# An antibody Fv against a DUF465 domain-containing protein

The starting design is an antibody Fv modelled against a helical face of a DUF465 domain-containing protein from Alphaproteobacteria. The effects that follow are plausible but untested, since structures and outcomes alike are computed rather than measured.

Target sequence: MGLNGIVERLDKYQKRVASGRAEKIKPHHIQKAIEKLTAKEVELVAELAGVTKPSKRLRFEEKISMIQKQVERAKWLAQQI

Starting design: VH: EVQLQESGPSLVKPSQTLSLTCSVTGDSITSDSWSWIRKFPGNKLEYMGYIDDLGPPLYHPSLKSRISITRDTSKNQYYLQLNSVTTEDTATYYCASSNGDVWGAGTTVTVSS VL: DIVLTQSPATLSVTPGDSVSLSCRASQSVSLLLHWYQQKSHESPRLLIKYAAILESGIPSRFSGSGSGTDFTLSINSVETEDFGMYFCQQSAGITDTFGGGTKLEIK

Predicted starting complex, target first:
Amino acid sequence: MGLNGIVERLDKYQKRVASGRAEKIKPHHIQKAIEKLTAKEVELVAELAGVTKPSKRLRFEEKISMIQKQVERAKWLAQQI
Amino acid sequence: EVQLQESGPSLVKPSQTLSLTCSVTGDSITSDSWSWIRKFPGNKLEYMGYIDDLGPPLYHPSLKSRISITRDTSKNQYYLQLNSVTTEDTATYYCASSNGDVWGAGTTVTVSS
Amino acid sequence: DIVLTQSPATLSVTPGDSVSLSCRASQSVSLLLHWYQQKSHESPRLLIKYAAILESGIPSRFSGSGSGTDFTLSINSVETEDFGMYFCQQSAGITDTFGGGTKLEIK
Repeated sequence: MGLNGIVERLDKYQKRVASGRAEKIKPHHIQKAIEKLTAKEVELVAELAGVTKPSKRLRFEEKISMIQKQVERAKWLAQQI
Repeated sequence: EVQLQESGPSLVKPSQTLSLTCSVTGDSITSDSWSWIRKFPGNKLEYMGYIDDLGPPLYHPSLKSRISITRDTSKNQYYLQLNSVTTEDTATYYCASSNGDVWGAGTTVTVSS
Repeated sequence: DIVLTQSPATLSVTPGDSVSLSCRASQSVSLLLHWYQQKSHESPRLLIKYAAILESGIPSRFSGSGSGTDFTLSINSVETEDFGMYFCQQSAGITDTFGGGTKLEIK
């Protein structure tokens, strides 16, 4: 499952929590999402060190920021189940 | 250049609510993620919680029954409320970007009768 | 919570010495370990992110290493401006946590 698929899954999970259906969320799925997101986060931060073009640097920084926000959403979800 | 500044009372009585404001300049609070951290006497740091533009606030489990983090995008501010304080809540409170690259100067809050 | 144990608690050195500060995690944090410096009456300053990546504007005498549970911050040839507190922080667990700190002081 790619990053977009993980984000969509987390979005569905957040909606389930909001509607009181958290019991349908398996903790293992959230933990795997955190692992995949944090692995991608570390990869992009390491790659950013070699990026010199400003427009590419900005795009990397925006992607890293979005991944960091998704990790925090996943951590919040883990606390709800 | 992004700058953060905490503001609020320096003295709060036990059982009252501690309310702090973080004022952000140089960027919109919706473009980043923000945290509250406190430093106790004795140099112990505690991560209190997190807020961004996507989801509900995230709180340290030991605080979640009495903490609230909110924001006001029109004022470019985010807030900490800590209910039912005791002397153990005496600390220097910092607002910071969640990745830790920008911090406010900190505000010392004493909880005392 | 993931407990970060920093050692030593205090490190007394002369400028020019090289030092290593330890941070041990109670469970793996992968590379999600970050180092901060805090001098008296100042806010924390990020030095190293993701175990080994130097933050922009930080002198190259600072370096970090490790992964999983054992991490090291190294300062090659300590300068007078380096004295103060050093904290590690992890961002891998459900709740971020900080180590208890190491005080770097002049001998």

Residues are numbered sequentially along each chain, without an antibody numbering scheme.

In the heavy chain, CDR-H2 lays Tyr50 against target Glu72, Asp52 against Lys69, Leu54 against Met66 and Lys69, Pro56 against Trp76, and Leu58 against Lys75 and Trp76. Heavy Asp53 forms a salt bridge with Lys69, and the backbone of heavy Tyr59 hydrogen-bonds to Gln79.

In the light chain, Leu31 and Leu32 cover target Val42, while Tyr50 rests on Glu41 and Val45 and hydrogen-bonds to Glu41 and Gln68. CDR-L3 surrounds target Lys75 with backbone hydrogen bonds from Ser91 and Gly93, the side chain of Ile94, and a salt bridge from Asp96, which also lies near the like-charged Glu72. This design is the first running best.

## 1. Heavy p.Leu54Phe

If heavy p.Leu54Phe is made, the binder is predicted to bind the target far worse. Leucine in CDR-H2 rests against target Met66 and Lys69, whereas the phenylalanine variant cannot be placed reliably. Both residues are hydrophobic, so the larger, rigid ring may simply be the wrong shape.

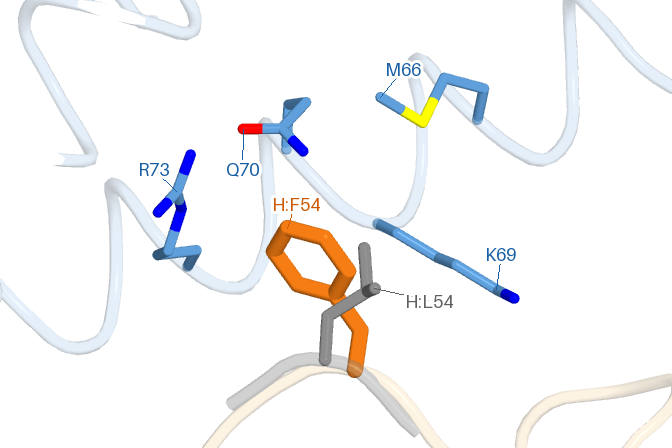
Heavy p.Leu54Phe near target Met66, Lys69, Gln70 and Arg73, with the old side chain gray, the new one orange and target residues blue. These views use one predicted model apiece and draw its polar contacts as dashes; only those that persist from model to model count as bonds in the text.

## 2. Heavy p.Tyr50Glu

Due to heavy p.Tyr50Glu, the predicted interaction is severely undermined. The tyrosine lies against target Glu72, and with glutamate the model finds no dependable binding arrangement. Repulsion between neighboring carboxylates is a likely cause.

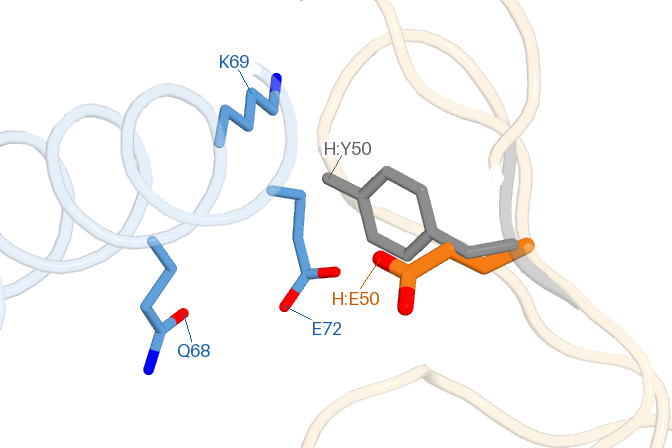
Heavy p.Tyr50Glu overlaid on the earlier design's pose, with target Gln68, Lys69 and Glu72.

## 3. Heavy p.Tyr59Thr

As a variant of the running best, heavy p.Tyr59Thr is expected to be a much weaker binder. Tyr59 hydrogen-bonds to target Gln79 through its backbone, which threonine could also do, yet the variant's placement is uncertain. The contacts do not explain this, though the ring may support CDR-H2 from within the antibody.

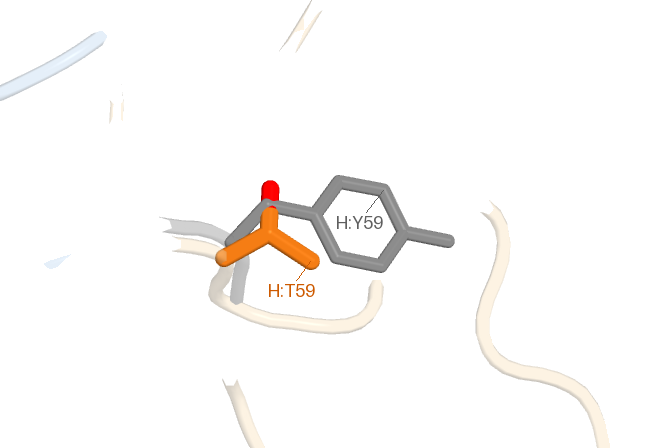
Heavy p.Tyr59Thr overlaid on the earlier design's pose, with no target residue close enough to draw.

## 4. Heavy p.Pro56Thr

Carrying heavy p.Pro56Thr, the binder forms a predicted interaction far weaker than that of the running best. Proline sits against target Trp76, while threonine leaves the complex without a trustworthy model. A side chain that branches next to the backbone may suit this part of CDR-H2 poorly.

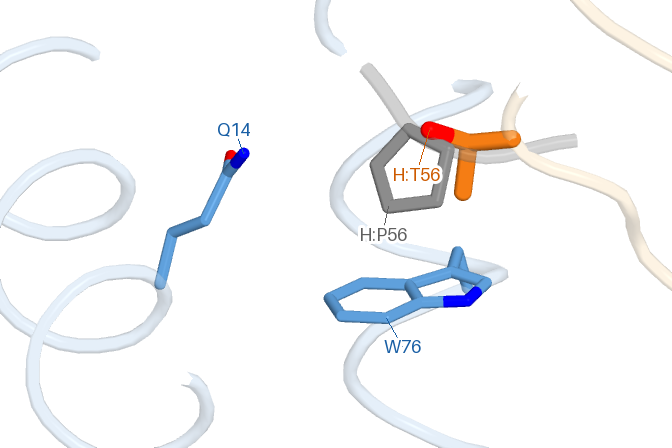
Heavy p.Pro56Thr beside target Gln14 and Trp76.

## 5. Heavy p.Pro56Asn

If heavy p.Pro56Asn is made, the binder is predicted to bind better. Asparagine keeps the contact with target Trp76, and the surrounding contacts rearrange. Heavy Ser33 gains a hydrogen bond to Glu72, Asp53 settles against Lys69, and Leu58 reaches Gln79. Meanwhile, heavy Asp52 leaves Lys69, and Leu54 leaves both Met66 and Lys69.

Asparagine tolerates backbone conformations that are difficult for proline and threonine, so it may let the loop seat itself more favorably. The swap is carried forward into the running best.

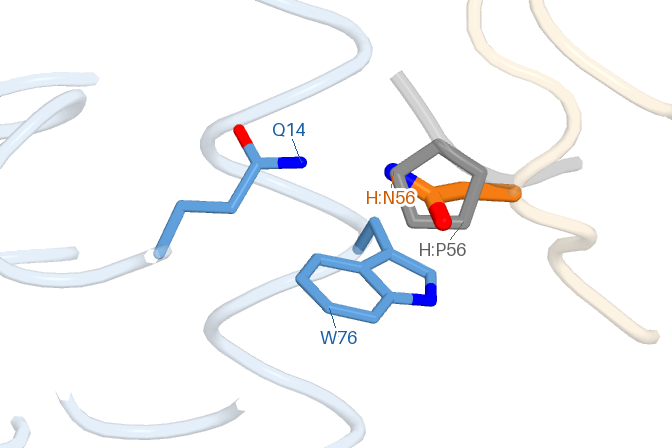
Heavy p.Pro56Asn beside target Gln14 and Trp76.

## 6. Heavy p.Ser98Asp

Due to heavy p.Ser98Asp, the modelled interaction is badly undermined. This CDR-H3 serine only grazes target Glu72, and the aspartate variant has no reliable placement. A position that makes little contact can still matter, here probably because it brings a negative charge toward Glu72.

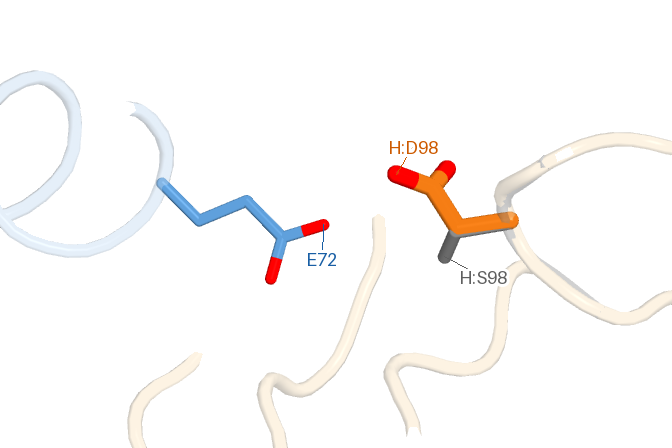
Heavy p.Ser98Asp overlaid on the earlier design's pose, with target Glu72.

## 7. Light p.Ile94Gln

As a variant of the running best, light p.Ile94Gln is a far weaker binder in the prediction. Isoleucine in CDR-L3 lies against target Lys75. Glutamine instead hydrogen-bonds to that residue's backbone, and light Leu32 loses contact with Thr38. Lysine has a long nonpolar stem, and the new bond apparently cannot replace hydrophobic contact with it.

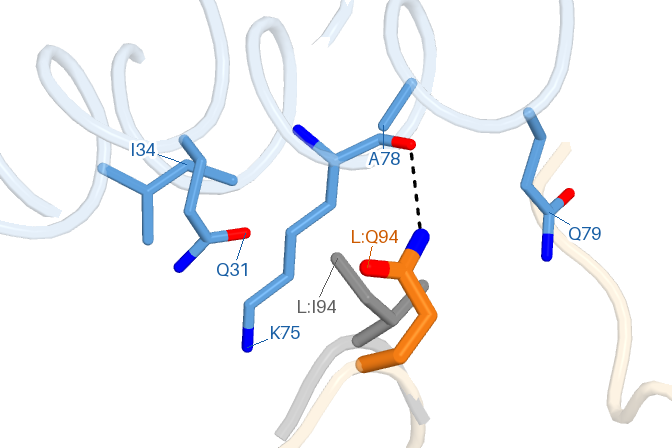
Light p.Ile94Gln among target Gln31, Ile34, Lys75, Ala78 and Gln79.

## 8. Light p.Ile94Thr

Carrying light p.Ile94Thr, the binder is expected to interact more weakly than the running best does. Threonine branches as isoleucine does, but it is smaller and more polar, and only brushes target Lys75. Together, the swaps at this position suggest a need for nonpolar bulk.

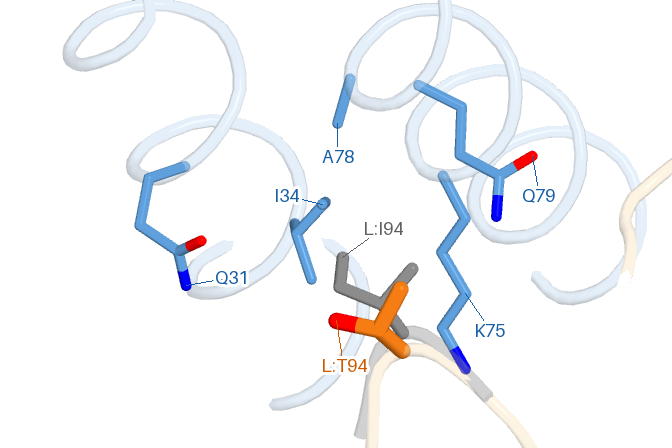
Light p.Ile94Thr among target Gln31, Ile34, Lys75, Ala78 and Gln79.

## 9. Light p.Asp96Tyr

If light p.Asp96Tyr is made, the binder is predicted to bind the target better. In the running best, this CDR-L3 aspartate has only slight contact with target Lys75, no longer the salt bridge of the starting design. Tyrosine lightly touches both Glu72 and Lys75.

Such modest contacts do not fully explain the gain, which may come from removing a negative charge near Glu72. The swap joins heavy p.Pro56Asn in the running best.

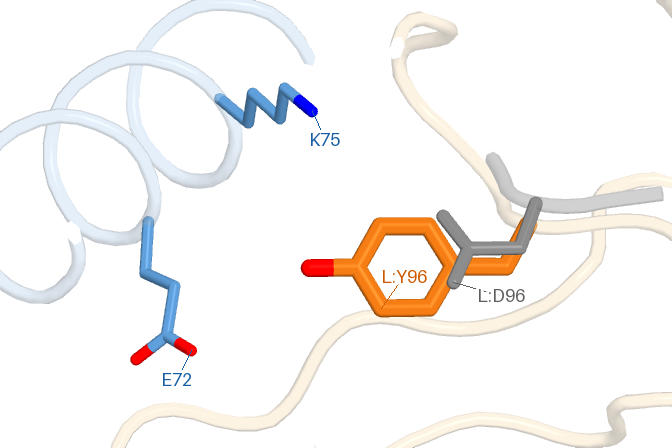
Light p.Asp96Tyr with target Glu72 and Lys75.

## 10. Heavy p.Ser33Arg

Due to heavy p.Ser33Arg, the computed interaction is undermined. Serine in CDR-H1 hydrogen-bonds to target Glu72, whereas arginine lies against Glu72 and hydrogen-bonds to Gln68. Heavy Tyr50 and light Tyr96 both gain hydrogen bonds to Glu72, and Tyr96 presses more closely against it.

The added contacts do not account for the decline. Although its charge complements glutamate, arginine forms no salt bridge here and may be too large for a site that serine fits.

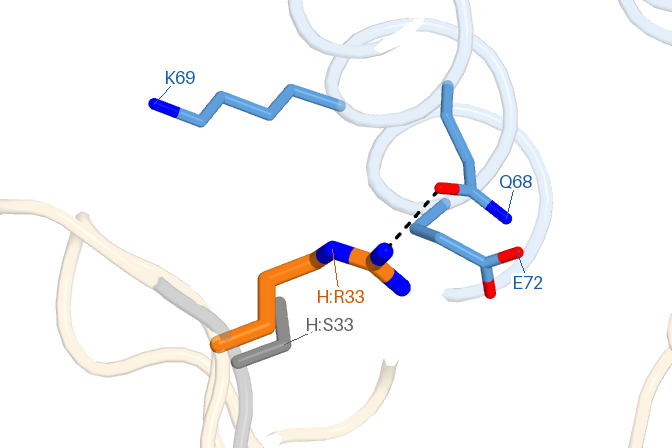
Heavy p.Ser33Arg with target Gln68, Lys69 and Glu72.

## 11. Heavy p.Tyr59Phe

As a variant of the running best, heavy p.Tyr59Phe is predicted to be about as effective a binder. The backbone hydrogen bond to target Gln79 persists. Set beside the earlier threonine swap, this suggests that the ring matters and its hydroxyl is dispensable. The running best keeps tyrosine.

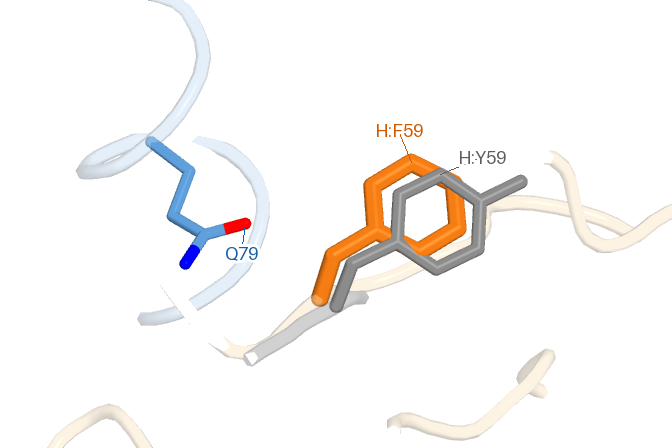
Heavy p.Tyr59Phe with target Gln79.

## 12. Heavy p.Ser98Glu

Carrying heavy p.Ser98Glu, the binder forms a modelled interaction much weaker than that of the running best. Where serine skims target Glu72, glutamate sets a like charge close to it. Heavy Asp52 also ends up near Glu72, and heavy Ser31 loses its backbone hydrogen bond to Lys69. Both acids tried at position 98 fare badly, which points to charge more than length.

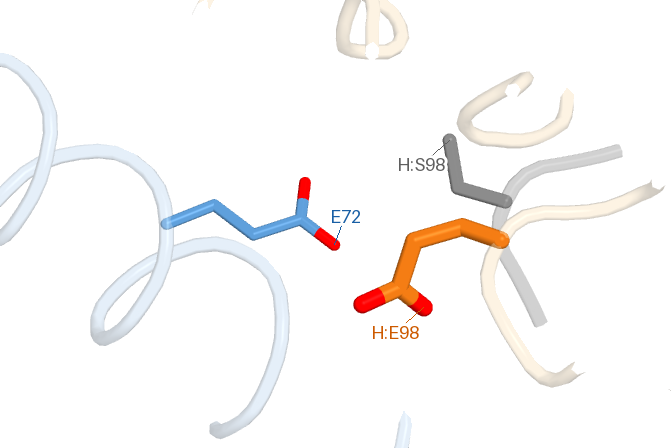
Heavy p.Ser98Glu with target Glu72.

## 13. Light p.Ser91Asn

If light p.Ser91Asn is made, the binder is expected to bind about equally well. Either residue hydrogen-bonds to target Lys75 through the CDR-L3 backbone, which plausibly explains why a modest side-chain change matters little. Serine stays in the running best.

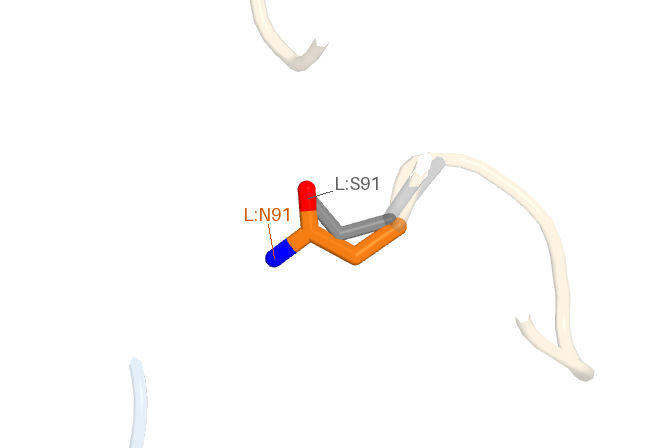
Light p.Ser91Asn, with no target residue close enough to draw.

## 14. Heavy p.Tyr50Ser

Due to heavy p.Tyr50Ser, the predicted strength of the interaction is essentially undisturbed. Serine retains only a trace of tyrosine's contact with target Glu72. Light Leu31 gains contact with Val45 and Ala46, while light Ser91 and Ile94 lose their hold on Lys75. These shifts may offset each other, and the ring appears inessential here. The swap is not carried forward.

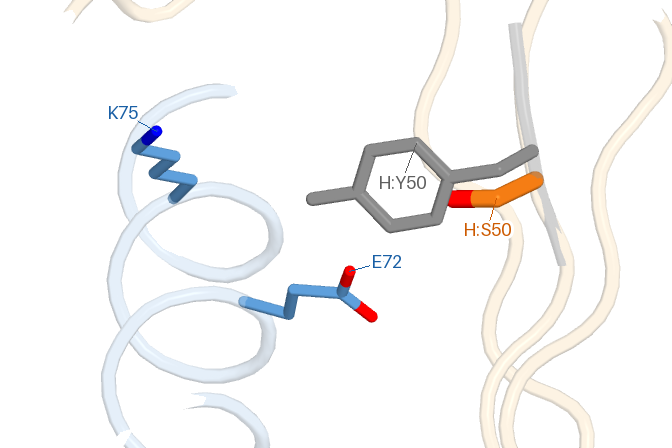
Heavy p.Tyr50Ser with target Glu72 and Lys75.

## 15. Light p.Tyr50Met

As a variant of the running best, light p.Tyr50Met is predicted to be a weaker binder. Methionine preserves this CDR-L2 position's contact with target Glu41 and Val45, but loses tyrosine's hydrogen bonds to Glu41 and Gln68. This partly nonpolar, partly polar patch seems to reward a ring tipped with a hydroxyl.

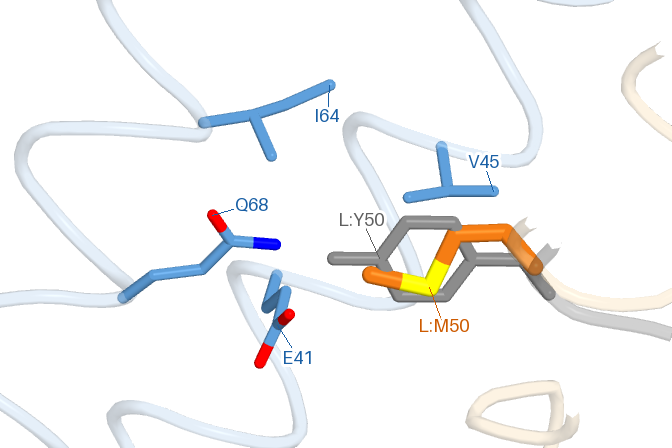
Light p.Tyr50Met among target Glu41, Val45, Ile64 and Gln68.

## 16. Heavy p.Tyr50Glu

Carrying heavy p.Tyr50Glu, the binder has a computed interaction far weaker than that of the current running best. As in trial 2, tyrosine's contact with target Glu72 gives way to a complex that cannot be modelled with confidence. Since serine is tolerated here, the added charge is a likelier cause than the missing ring.

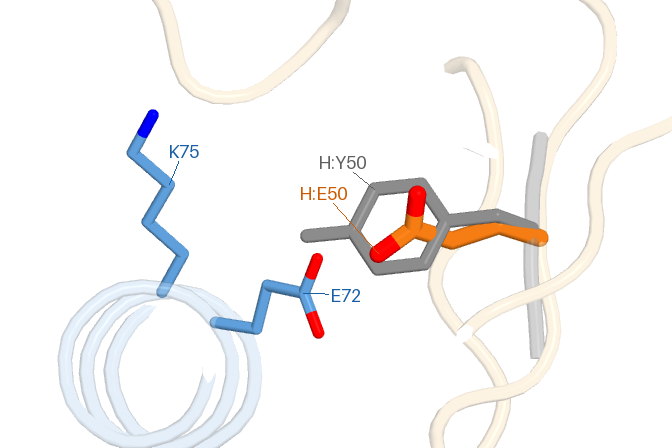
Heavy p.Tyr50Glu overlaid on the earlier design's pose, with target Glu72 and Lys75.

## 17. Heavy p.Asp52Asn

If heavy p.Asp52Asn is made, the binder is predicted to bind better. Aspartate sits just within reach of target Glu72, and asparagine makes glancing contact with Glu72, Arg73 and Trp76. Heavy Asp53 gains a salt bridge with Arg73, and heavy Leu54 comes to rest on Gln14 and Arg73, although heavy Tyr59 loses its backbone hydrogen bond to Gln79.

The swap removes a charge while nearly preserving shape. Relief of repulsion from Glu72 probably lets CDR-H2 settle toward Arg73. It is carried forward into the running best.

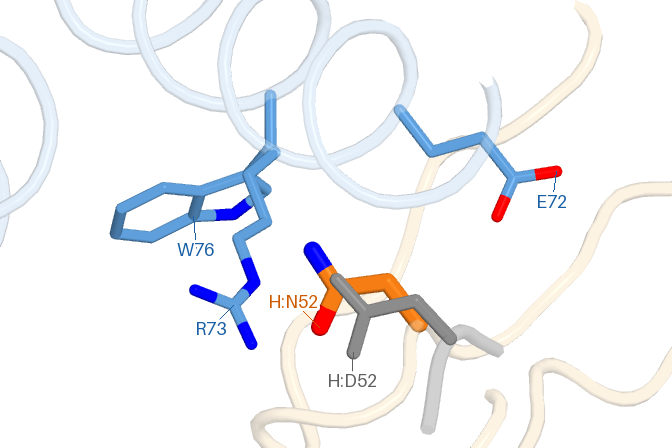
Heavy p.Asp52Asn with target Glu72, Arg73 and Trp76.

## 18. Light p.Leu32Ala

Due to light p.Leu32Ala, the interaction is expected to be largely undisturbed in strength. Leucine in CDR-L1 now lies against target Glu41, whereas alanine makes no persistent contact, and light Leu31 also loses Val42. These contacts appear to contribute little. The running best keeps leucine.

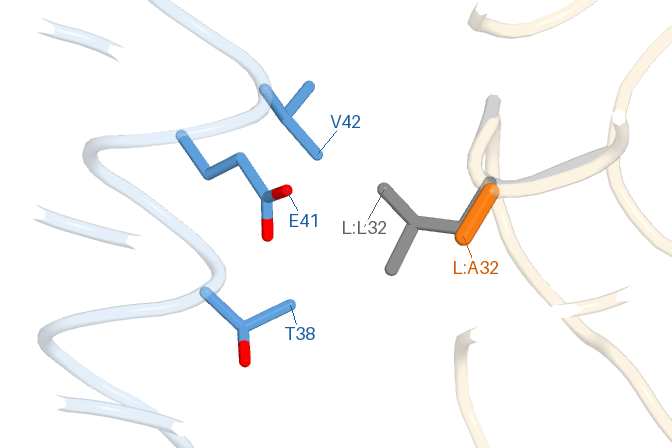
Light p.Leu32Ala with target Thr38, Glu41 and Val42.

## The final design and what the target favors

The overall best carries heavy p.Asp52Asn/p.Pro56Asn and light p.Asp96Tyr. It is predicted to bind far better than the starting design, and its interface is modelled with confidence.

Final design: VH: EVQLQESGPSLVKPSQTLSLTCSVTGDSITSDSWSWIRKFPGNKLEYMGYINDLGNPLYHPSLKSRISITRDTSKNQYYLQLNSVTTEDTATYYCASSNGDVWGAGTTVTVSS VL: DIVLTQSPATLSVTPGDSVSLSCRASQSVSLLLHWYQQKSHESPRLLIKYAAILESGIPSRFSGSGSGTDFTLSINSVETEDFGMYFCQQSAGITYTFGGGTKLEIK

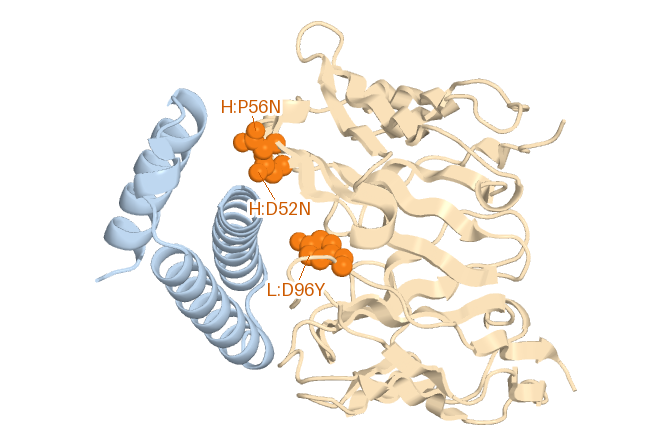
The whole final complex, with the target pale blue, the binder pale orange and side chains that differ from the start as orange spheres.

The predictions favor neutral, polar partners around target Glu72. Heavy Ser33 and light Tyr96 hydrogen-bond to it, heavy Tyr50 lies against it, and heavy Asn52 and Ser98 supply uncharged side chains nearby. An acid does find a partner at heavy Asp53, which pairs with Arg73.

Along the neighboring surface, the favored design places heavy Asn56 against Trp76, heavy Leu54 against Gln14 and Arg73, and heavy Leu58 across Lys75, Trp76 and Gln79. Lys75 is best served by nonpolar bulk at light position 94, and also takes backbone hydrogen bonds from light Ser91 and Gly93. Tyrosine is preferred at light position 50, where it hydrogen-bonds to Glu41 and covers Val45 and Ile64. Further contacts, not probed by swaps, join light Lys49 to Glu61, light Ile53 to Leu48, and the backbone of light Leu54 to Arg57.

Above all, the predictions argue against acids near Glu72, at heavy positions 50, 52 and 98 and light position 96. They also disfavor oversized residues at heavy 33 and 54, threonine at heavy 56, loss of the aromatic ring at heavy 59, and polar replacements for light Ile94.